# Nanobody design against a DUF2087 domain-containing protein from Bacilli

Target sequence: MDKIVERFMKDDKIQTIPRKEKDKIALLQYLCREFEIGHAYSEKEVNRILKRFYNDFAILRRYLVDYQLLQRDLEGKWYELAQSHHDDETSTVE

Starting nanobody, numbered sequentially rather than by an antibody scheme: QVQLVETGGGLVQPGGSLRLSCTASGFTFSLYMMTWYRQAPGKQRELVAVIGRLGTSTNYTDSVRGRFTISRDNTKNMVYLQMNSLKPEDTAVYYCNVQPSDSWGQGTQVTVSS

Here is the predicted structure of the unmutated complex.
């Protein structure tokens, strides 16, 4: 049982966005379960997935990109699940 | 630092083909979605094609769908754009890109003219 789900969700809806960064990241990582590895999603598809969990899906999408859990093109048209979150500075795009 | 080097551009007649290549370095290439953009004189840079990090998911802007094919080779850190049935409106400088990098290569010029 995911403790983050017990604390911040009810009936698959986010009740409140966690204030602590650790908890926020954990909740966002839980949402990443909805995305298939290697699939490029349109912004509309990402929004539809996220809206199932929270009405302000745009803030979730922004968090997912800001915390490097999703990656996207320059225009924000296509999104892909970021699979590696390593701290190796030579392996990541800044 | 991210470095991207585009090659393969040139002058071709309408209906012709070119294959663009992009060599990437300074990051773990296989972890990132890659894109091709193009910029014609006096116009904003526009997205042409995108390919997911595994090479299995691709998408295109409508004006090139069915004519252009994006592909990648993660063992060589290369992304490609096969351009068939070229039209004068495809004339532009073509760039590959990875986000969130602010780094851009010099691009490669494609000119389609009779």
């Amino acid at each position: 049982m995911d403790k983050i789900v017990e604390r911040f969700m009810k009936d698959d809806k986010i009740q409140t966005i966690p204030r602590k960064e650790k908890d926020k990241i954990a909740l966002l990582q839980y949402l990443c379960r909805e995305f298939e590895i290697g699939h490029a999603y349109s912004e509309k598809e990402v929004n539809r997935i996220l809206k199932r969990f929270y009405n302000d899906f745009a803030i979730l999408r922004r968090y997912l990109v800001d915390y490097q859990l999703l990656q996207r093109d320059l225009e924000g048209k296509w999104y892909e699940l970021a699979q590696s979150h390593h701290d190796d500075e030579t392996s990541t795009v800044e | 630092q991210v470095q991207l080097v585009e090659t393969g551009g040139g002058l071709v007649q309408p209906g012709g083909s070119l294959r663009l290549s992009c060599t990437a370095s300074g990051f773990t290439f296989s972890l990132y979605m890659m894109t091709w953009y193009r910029q014609a004189p006096g116009k904003q840079r526009e997205l042409v094609a995108v390919i997911g990090r595994l090479g299995t998911s691709t998408n295109y802007t409508d004006s090139v769908r069915g004519r252009f094919t994006i592909s990648r080779d993660n063992t060589k850190n290369m992304v490609y754009l096969q351009m068939n049935s070229l039209k004068p409106e495809d004339t532009a400088v073509y760039y590959c890109n990875v986000q969130p990098s602010d780094s851009w290569g010099q691009g490669t010029q494609v000119t389609v003219s009779s």

All structures and binding outcomes here are computed predictions, not laboratory measurements.

## Y32R

Binder Y32, in CDR1, lies against target T92 and V93 and hydrogen bonds to the V93 backbone. With Y32R, predicted binding is stronger, and this variant becomes the working design. R32 hydrogen bonds to target Q71, while binder V2 and V98 lose touch with target V93. A polar link to the Q71 strand may be worth more than a hold on the target's tail.

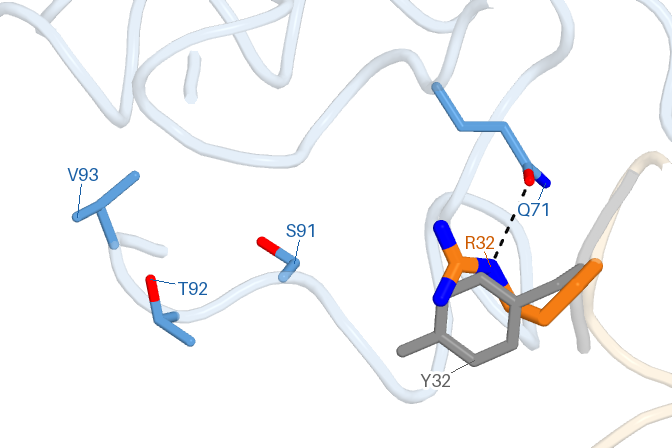
Y32R near target Q71, T92 and V93, with the old side chain in gray, the new one in orange and target residues in blue. Dashes in these pictures mark polar contacts in a single prediction; only those that persist from model to model count as bonds in the text.

## R53K

In CDR2, binder R53 forms a salt bridge and a backbone hydrogen bond with target E80, and also bonds to the L81 and A82 backbones. R53K is expected to hurt badly and is dropped. Lysine keeps the charge but loses the salt bridge and the A82 bond, which suggests that side-chain geometry matters more here than charge alone.

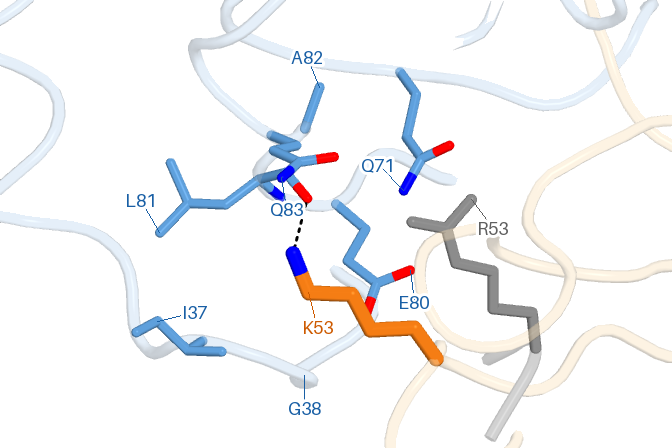
R53K beside target E80, L81 and A82.

## M33L, V50W and S57G

Binder M33, in CDR1, makes a backbone hydrogen bond to target Q71 and rests against Q71, R72, D73, W78 and E80. In CDR2, V50 touches target W78, and S57 touches H39 and bonds to the A40 backbone. Predicted binding is much weaker, so the working design stands. The variant has no reliable placement on the target, and no single change can be blamed.

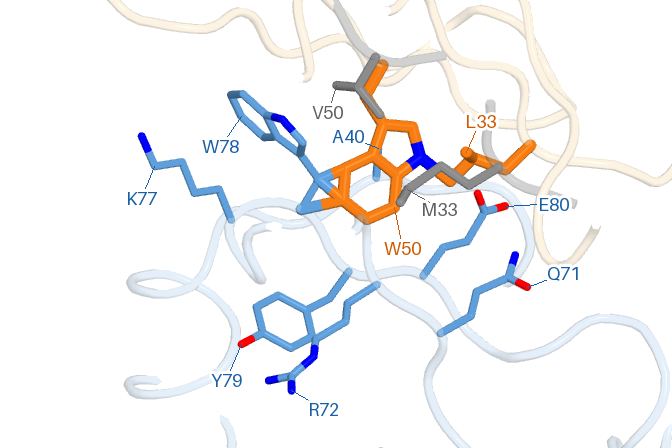
M33L and V50W near target Q71, W78 and E80.

## R32N, M33L and Q99S

Binder R32 and M33 both hydrogen bond to target Q71, and Q99, in CDR3, sits against target D73 and L74. Together these changes are expected to hurt greatly, and none is kept. The binding position becomes uncertain, perhaps because several contacts along one stretch of the target are disturbed at once.

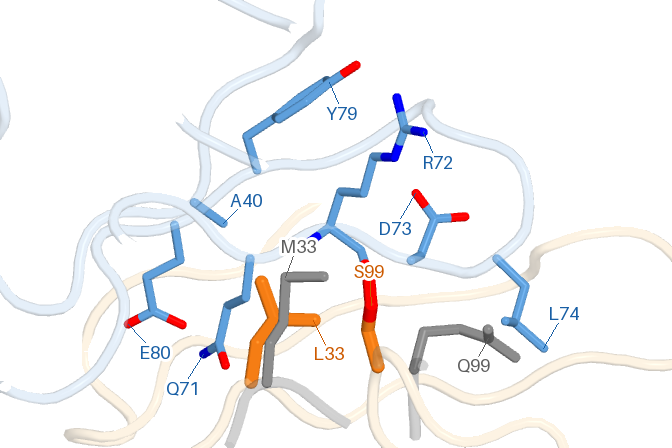
M33L and Q99S near target Q71, D73 and L74.

## Q99S

This variant changes only binder Q99, the neighbor of target D73 and L74. Predicted binding is weaker, and glutamine stays. Serine bonds to the target R72 backbone and still touches D73, but L74 is out of reach, and binder Y37 loses its hydrogen bond to D73. The longer side chain probably covers this loop better.

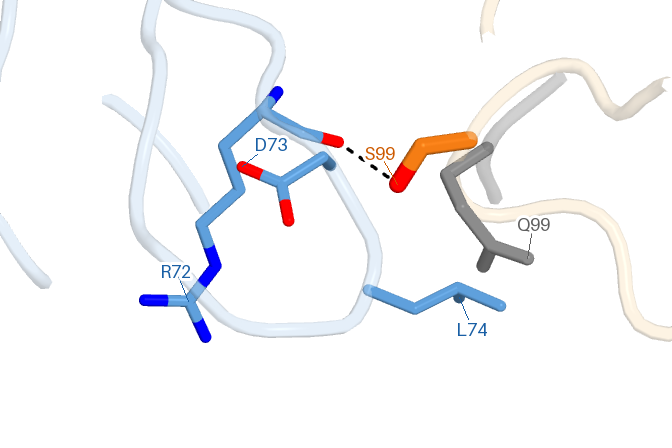
Q99S beside target R72, D73 and L74, with the old binder laid onto the new pose.

## G52N, R53M and Q99V

Binder G52, in CDR2, only grazes target G38 and E80. R53 holds the E80 salt bridge, and Q99 contacts target D73 and L74. The combination gives much weaker predicted binding and is set aside. No dependable pose emerges. Methionine cannot form a salt bridge, but its effect cannot be separated from the others.

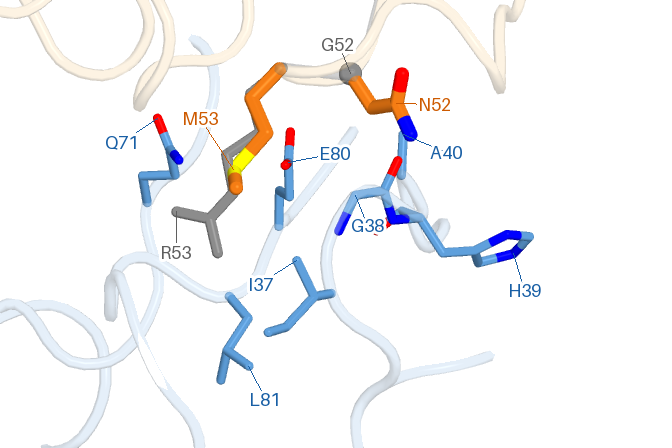
R53M and G52N near target G38, E80 and L81, with the variant laid onto the earlier design's pose.

## M33L

Here the only change is at binder M33, which spans target Q71 to D73, W78 and E80. It is expected to hurt severely, so methionine remains. The variant cannot be placed with confidence. With these neighbors, branched leucine may fit less readily than flexible methionine, and this could have contributed to the earlier results with M33L.

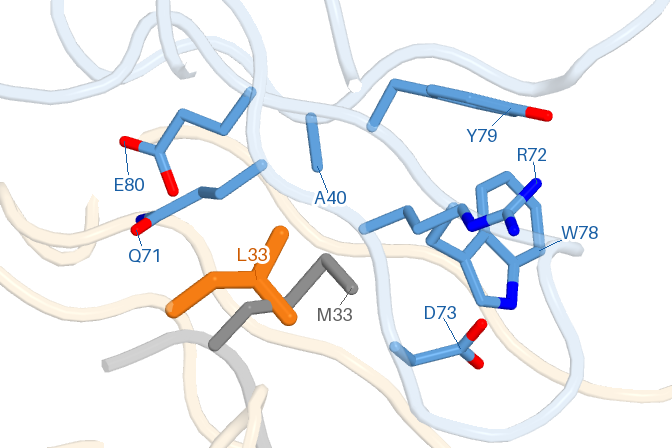
M33L among target Q71, R72, D73, W78 and E80.

## R53S

Binder R53 reaches target E80 and the L81 and A82 backbones. Predicted binding with R53S is much stronger, making this the working design. Serine keeps the backbone bond to E80 and replaces the salt bridge with a side-chain hydrogen bond. Binder L31 also gains contact with target Q83, and M33 with Y79. A compact hydroxyl group may satisfy E80 while letting the loops settle more comfortably.

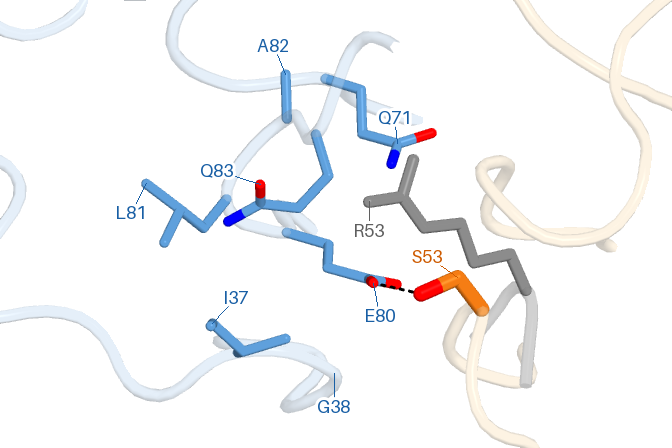
R53S beside target E80, L81, A82 and Q83.

## S53F, Q99A and P100S

Binder S53 hydrogen bonds to target E80, Q99 touches D73 and L74, and P100, in CDR3, has no consistent partner. The set is expected to hurt considerably and is not carried forward. F53 meets target I37, G38, E80 and Q83 but loses the side-chain bond to E80. A99 only brushes the target, while S100 touches L74 and bonds backbone to backbone with R72. The losses plausibly outweigh the gains, though no change is isolated.

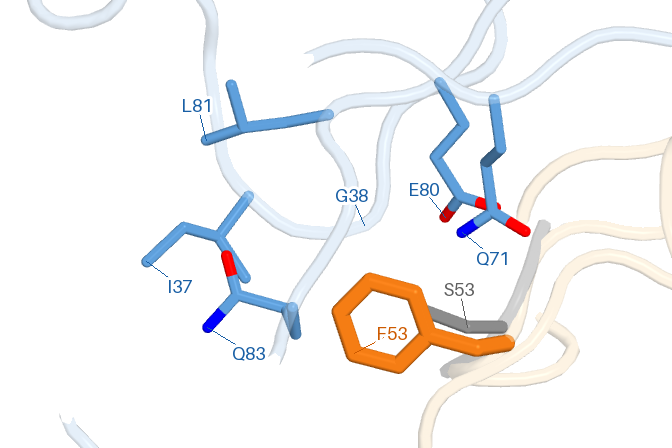
S53F among target I37, G38, E80 and Q83.

## L31M, R32W and N59E

In CDR1, binder L31 touches target Q83 and bonds through its backbone to Q71, which R32 also hydrogen bonds. N59, in CDR2, lies against target W78. Predicted binding is far weaker, leaving the working design unchanged. M31 adds target S84 and E59 still meets W78, but W32 touches Q71 without bonding, and binder M33 loses its packing against Q71 and Y79. A looser hold on Q71 is one possible cause.

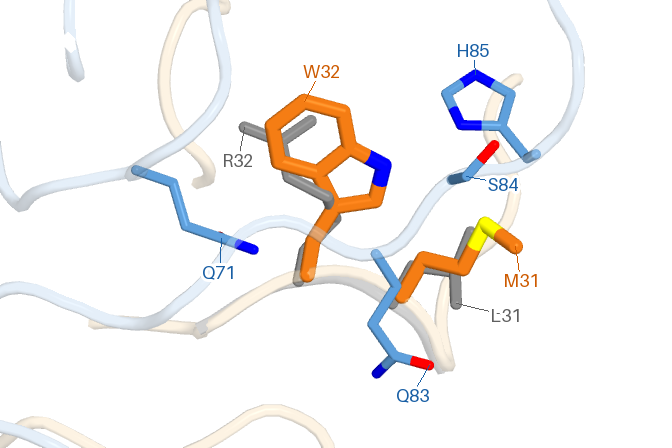
L31M and R32W near target Q71, Q83 and S84.

## P100A

Binder P100 makes no lasting contact with the target. P100A is expected to hurt, and proline is retained. Alanine skims target R72 and L74, while binder Q99 shifts from D73 and L74 to Q71. Proline's rigid ring may hold CDR3 in a shape that positions its neighbor.

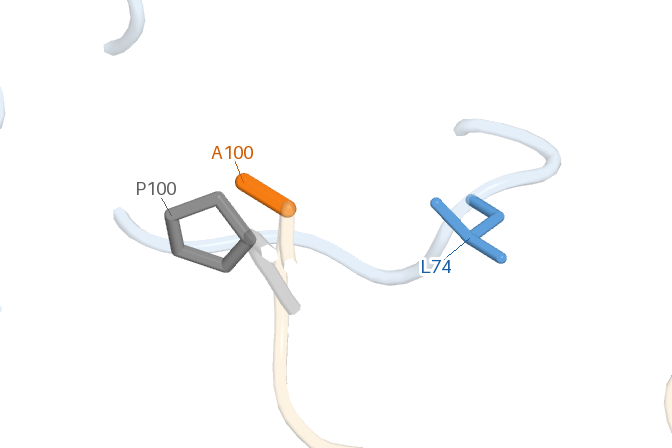
P100A near target L74.

## Q99S

Binder Q99 still rests against target D73 and L74, now in a design carrying S53. Predicted binding is again weaker with serine, and the change is discarded. As before, S99 bonds to the target R72 backbone and touches D73 but gives up L74. The repeat supports the idea that reach matters here.

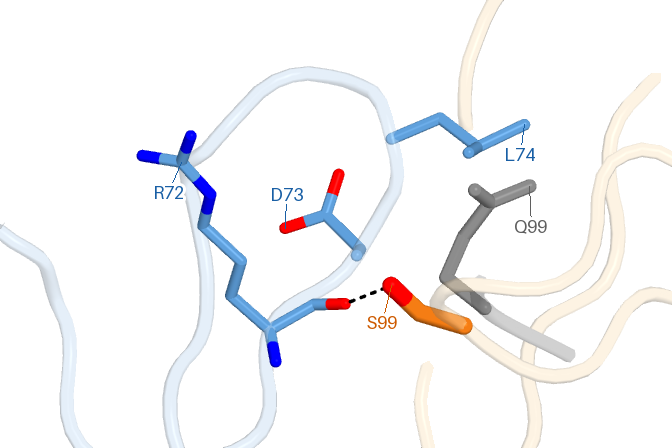
Q99S beside target R72, D73 and L74.

## R32Q, L54F and S57R

Binder R32 bonds to target Q71. In CDR2, L54 covers target I37 and G38, while S57 meets H39 and the A40 backbone. These changes are expected to hurt sharply and are left behind. The pose is unresolved, so crowding of the target loop by the larger CDR2 residues is only a guess.

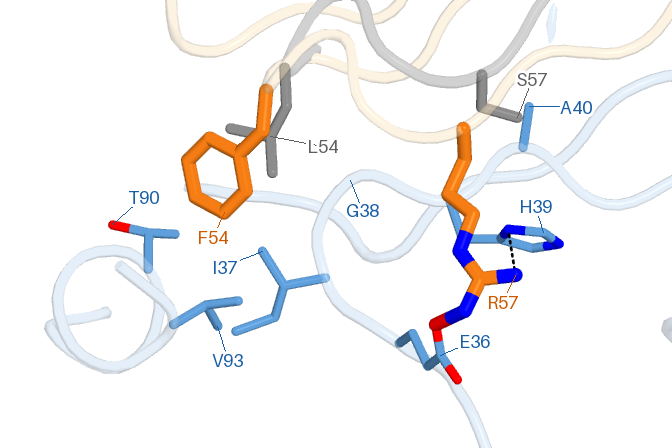
S57R and L54F along target I37, G38, H39 and A40.

## R32S, G52E and S57G

Binder R32 and S57 hydrogen bond to target Q71 and A40 respectively, and G52 lies lightly against G38 and E80. Much weaker predicted binding rules this variant out. It finds no trustworthy placement. Glutamate at 52 could repel target E80, and glycine at 57 has no hydroxyl to bond with, but neither is tested alone.

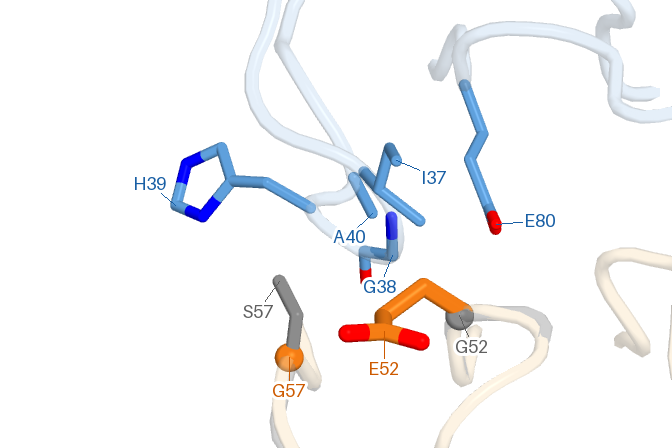
G52E and S57G near target G38, A40 and E80, with the variant laid onto the earlier design's pose.

## L31T, G52N and S57Y

Binder L31 contacts target Q71 and Q83, G52 is close to G38 and E80, and S57 adjoins H39 and A40. The variant is expected to hurt binding substantially, so the working design holds. Its position on the target is unclear, leaving no contacts to explain the result.

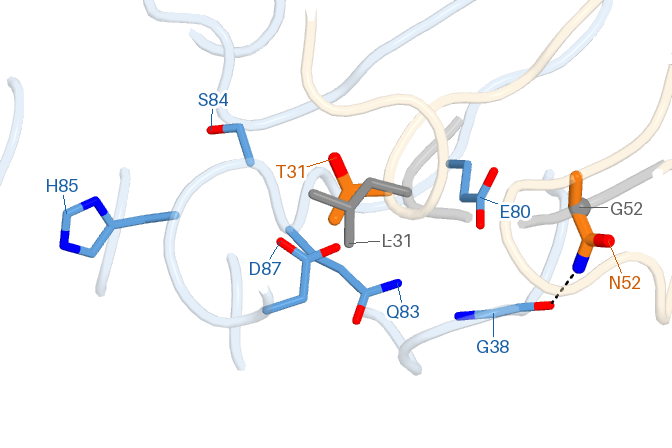
L31T and G52N near target G38, E80 and Q83.

## G52Q, S57L and N59L

All these changes fall in binder CDR2, where G52 skirts target G38 and E80, S57 bonds to the A40 backbone, and N59 touches W78. Predicted binding is much weaker, and none is adopted. Again no pose is well supported. Added bulk at 52 and 57 may be hard to accommodate.

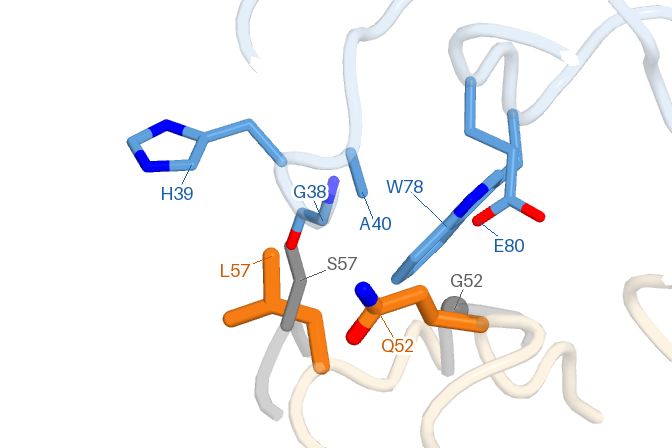
S57L and G52Q near target G38, H39, A40 and E80.

## L31R, M33L and G52A

Binder L31 touches target Q83, M33 spans Q71 to D73 and W78 to E80, and both bond to Q71 through their backbones. G52 makes only faint contact with target G38 and E80. The combination is expected to help and becomes the working design.

R31 and L33 preserve the Q71 bonds, and R31 still meets Q83. L33 covers a smaller patch of Q71, D73 and E80, while A52 now presses against E80. M33L alone was predicted to hurt earlier, so its effect seems to depend on its surroundings. Alanine may fill space beside the leucine, but S53 is also new since that test, and no single change can take the credit.

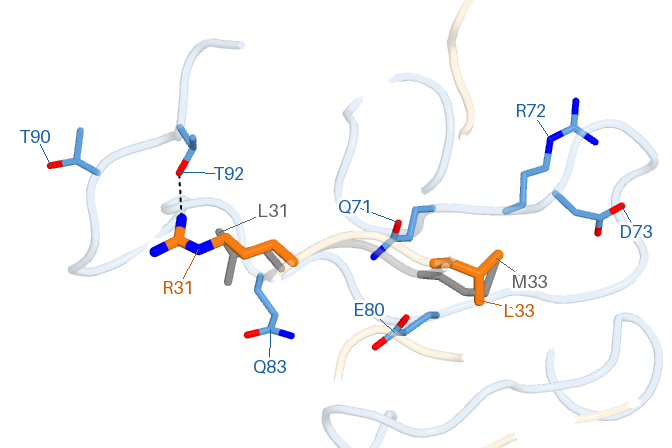
M33L and L31R near target Q71, D73, E80 and Q83.

## S53G

Binder S53 now hydrogen bonds to target E80 and Q83. Predicted binding with glycine is far weaker, so serine stays. G53 keeps only the backbone bond to E80, and binder L54 moves from target G38 to Q83. This suggests that serine contributes through its hydroxyl as well as its small size.

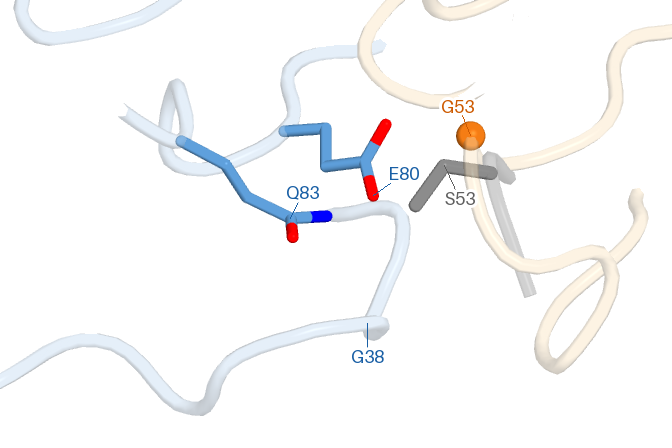
S53G beside target G38, E80 and Q83.

## Final design

The best design overall carries L31R, Y32R, M33L, G52A and R53S. Its modelled interface is confident, and its predicted binding is much stronger than that of the starting nanobody.

Final sequence: QVQLVETGGGLVQPGGSLRLSCTASGFTFSRRLMTWYRQAPGKQRELVAVIASLGTSTNYTDSVRGRFTISRDNTKNMVYLQMNSLKPEDTAVYYCNVQPSDSWGQGTQVTVSS

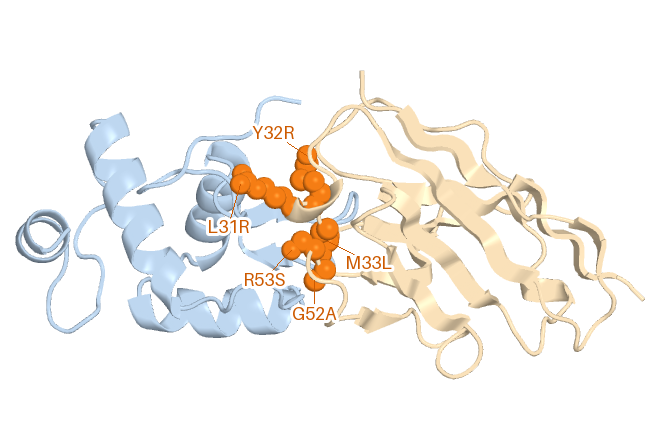
The final complex, with the target in pale blue, the binder in pale orange and side chains that differ from the start as orange spheres.

## What the target favors

The predictions favor a binder centered on the target strands carrying Q71 and E80. Binder positions 31 and 33 hold Q71 through backbone hydrogen bonds, with a hydrophobic side chain at 33. Leucine is favored there only in the company of R31, A52 and S53. Arginine is preferred to tyrosine at 32, although it has no steady contact in the final model. At 53, the preference is for a side chain that bonds to target E80, with serine ahead of arginine.

Around this center, binder Y37 hydrogen bonds to the target's D73 to E75 loop, and Q99 and W104 lie against L74. Binder V50 and N59 meet target W78, L47 meets K77, L54 covers G38, and the small, polar S57 bonds to the A40 backbone.

The predictions argue against lysine or glycine at 53, shortening Q99 to serine, and swapping P100 for alanine. They also discourage residues larger than alanine at 52 and replacement of S57, though that evidence comes only from combined changes.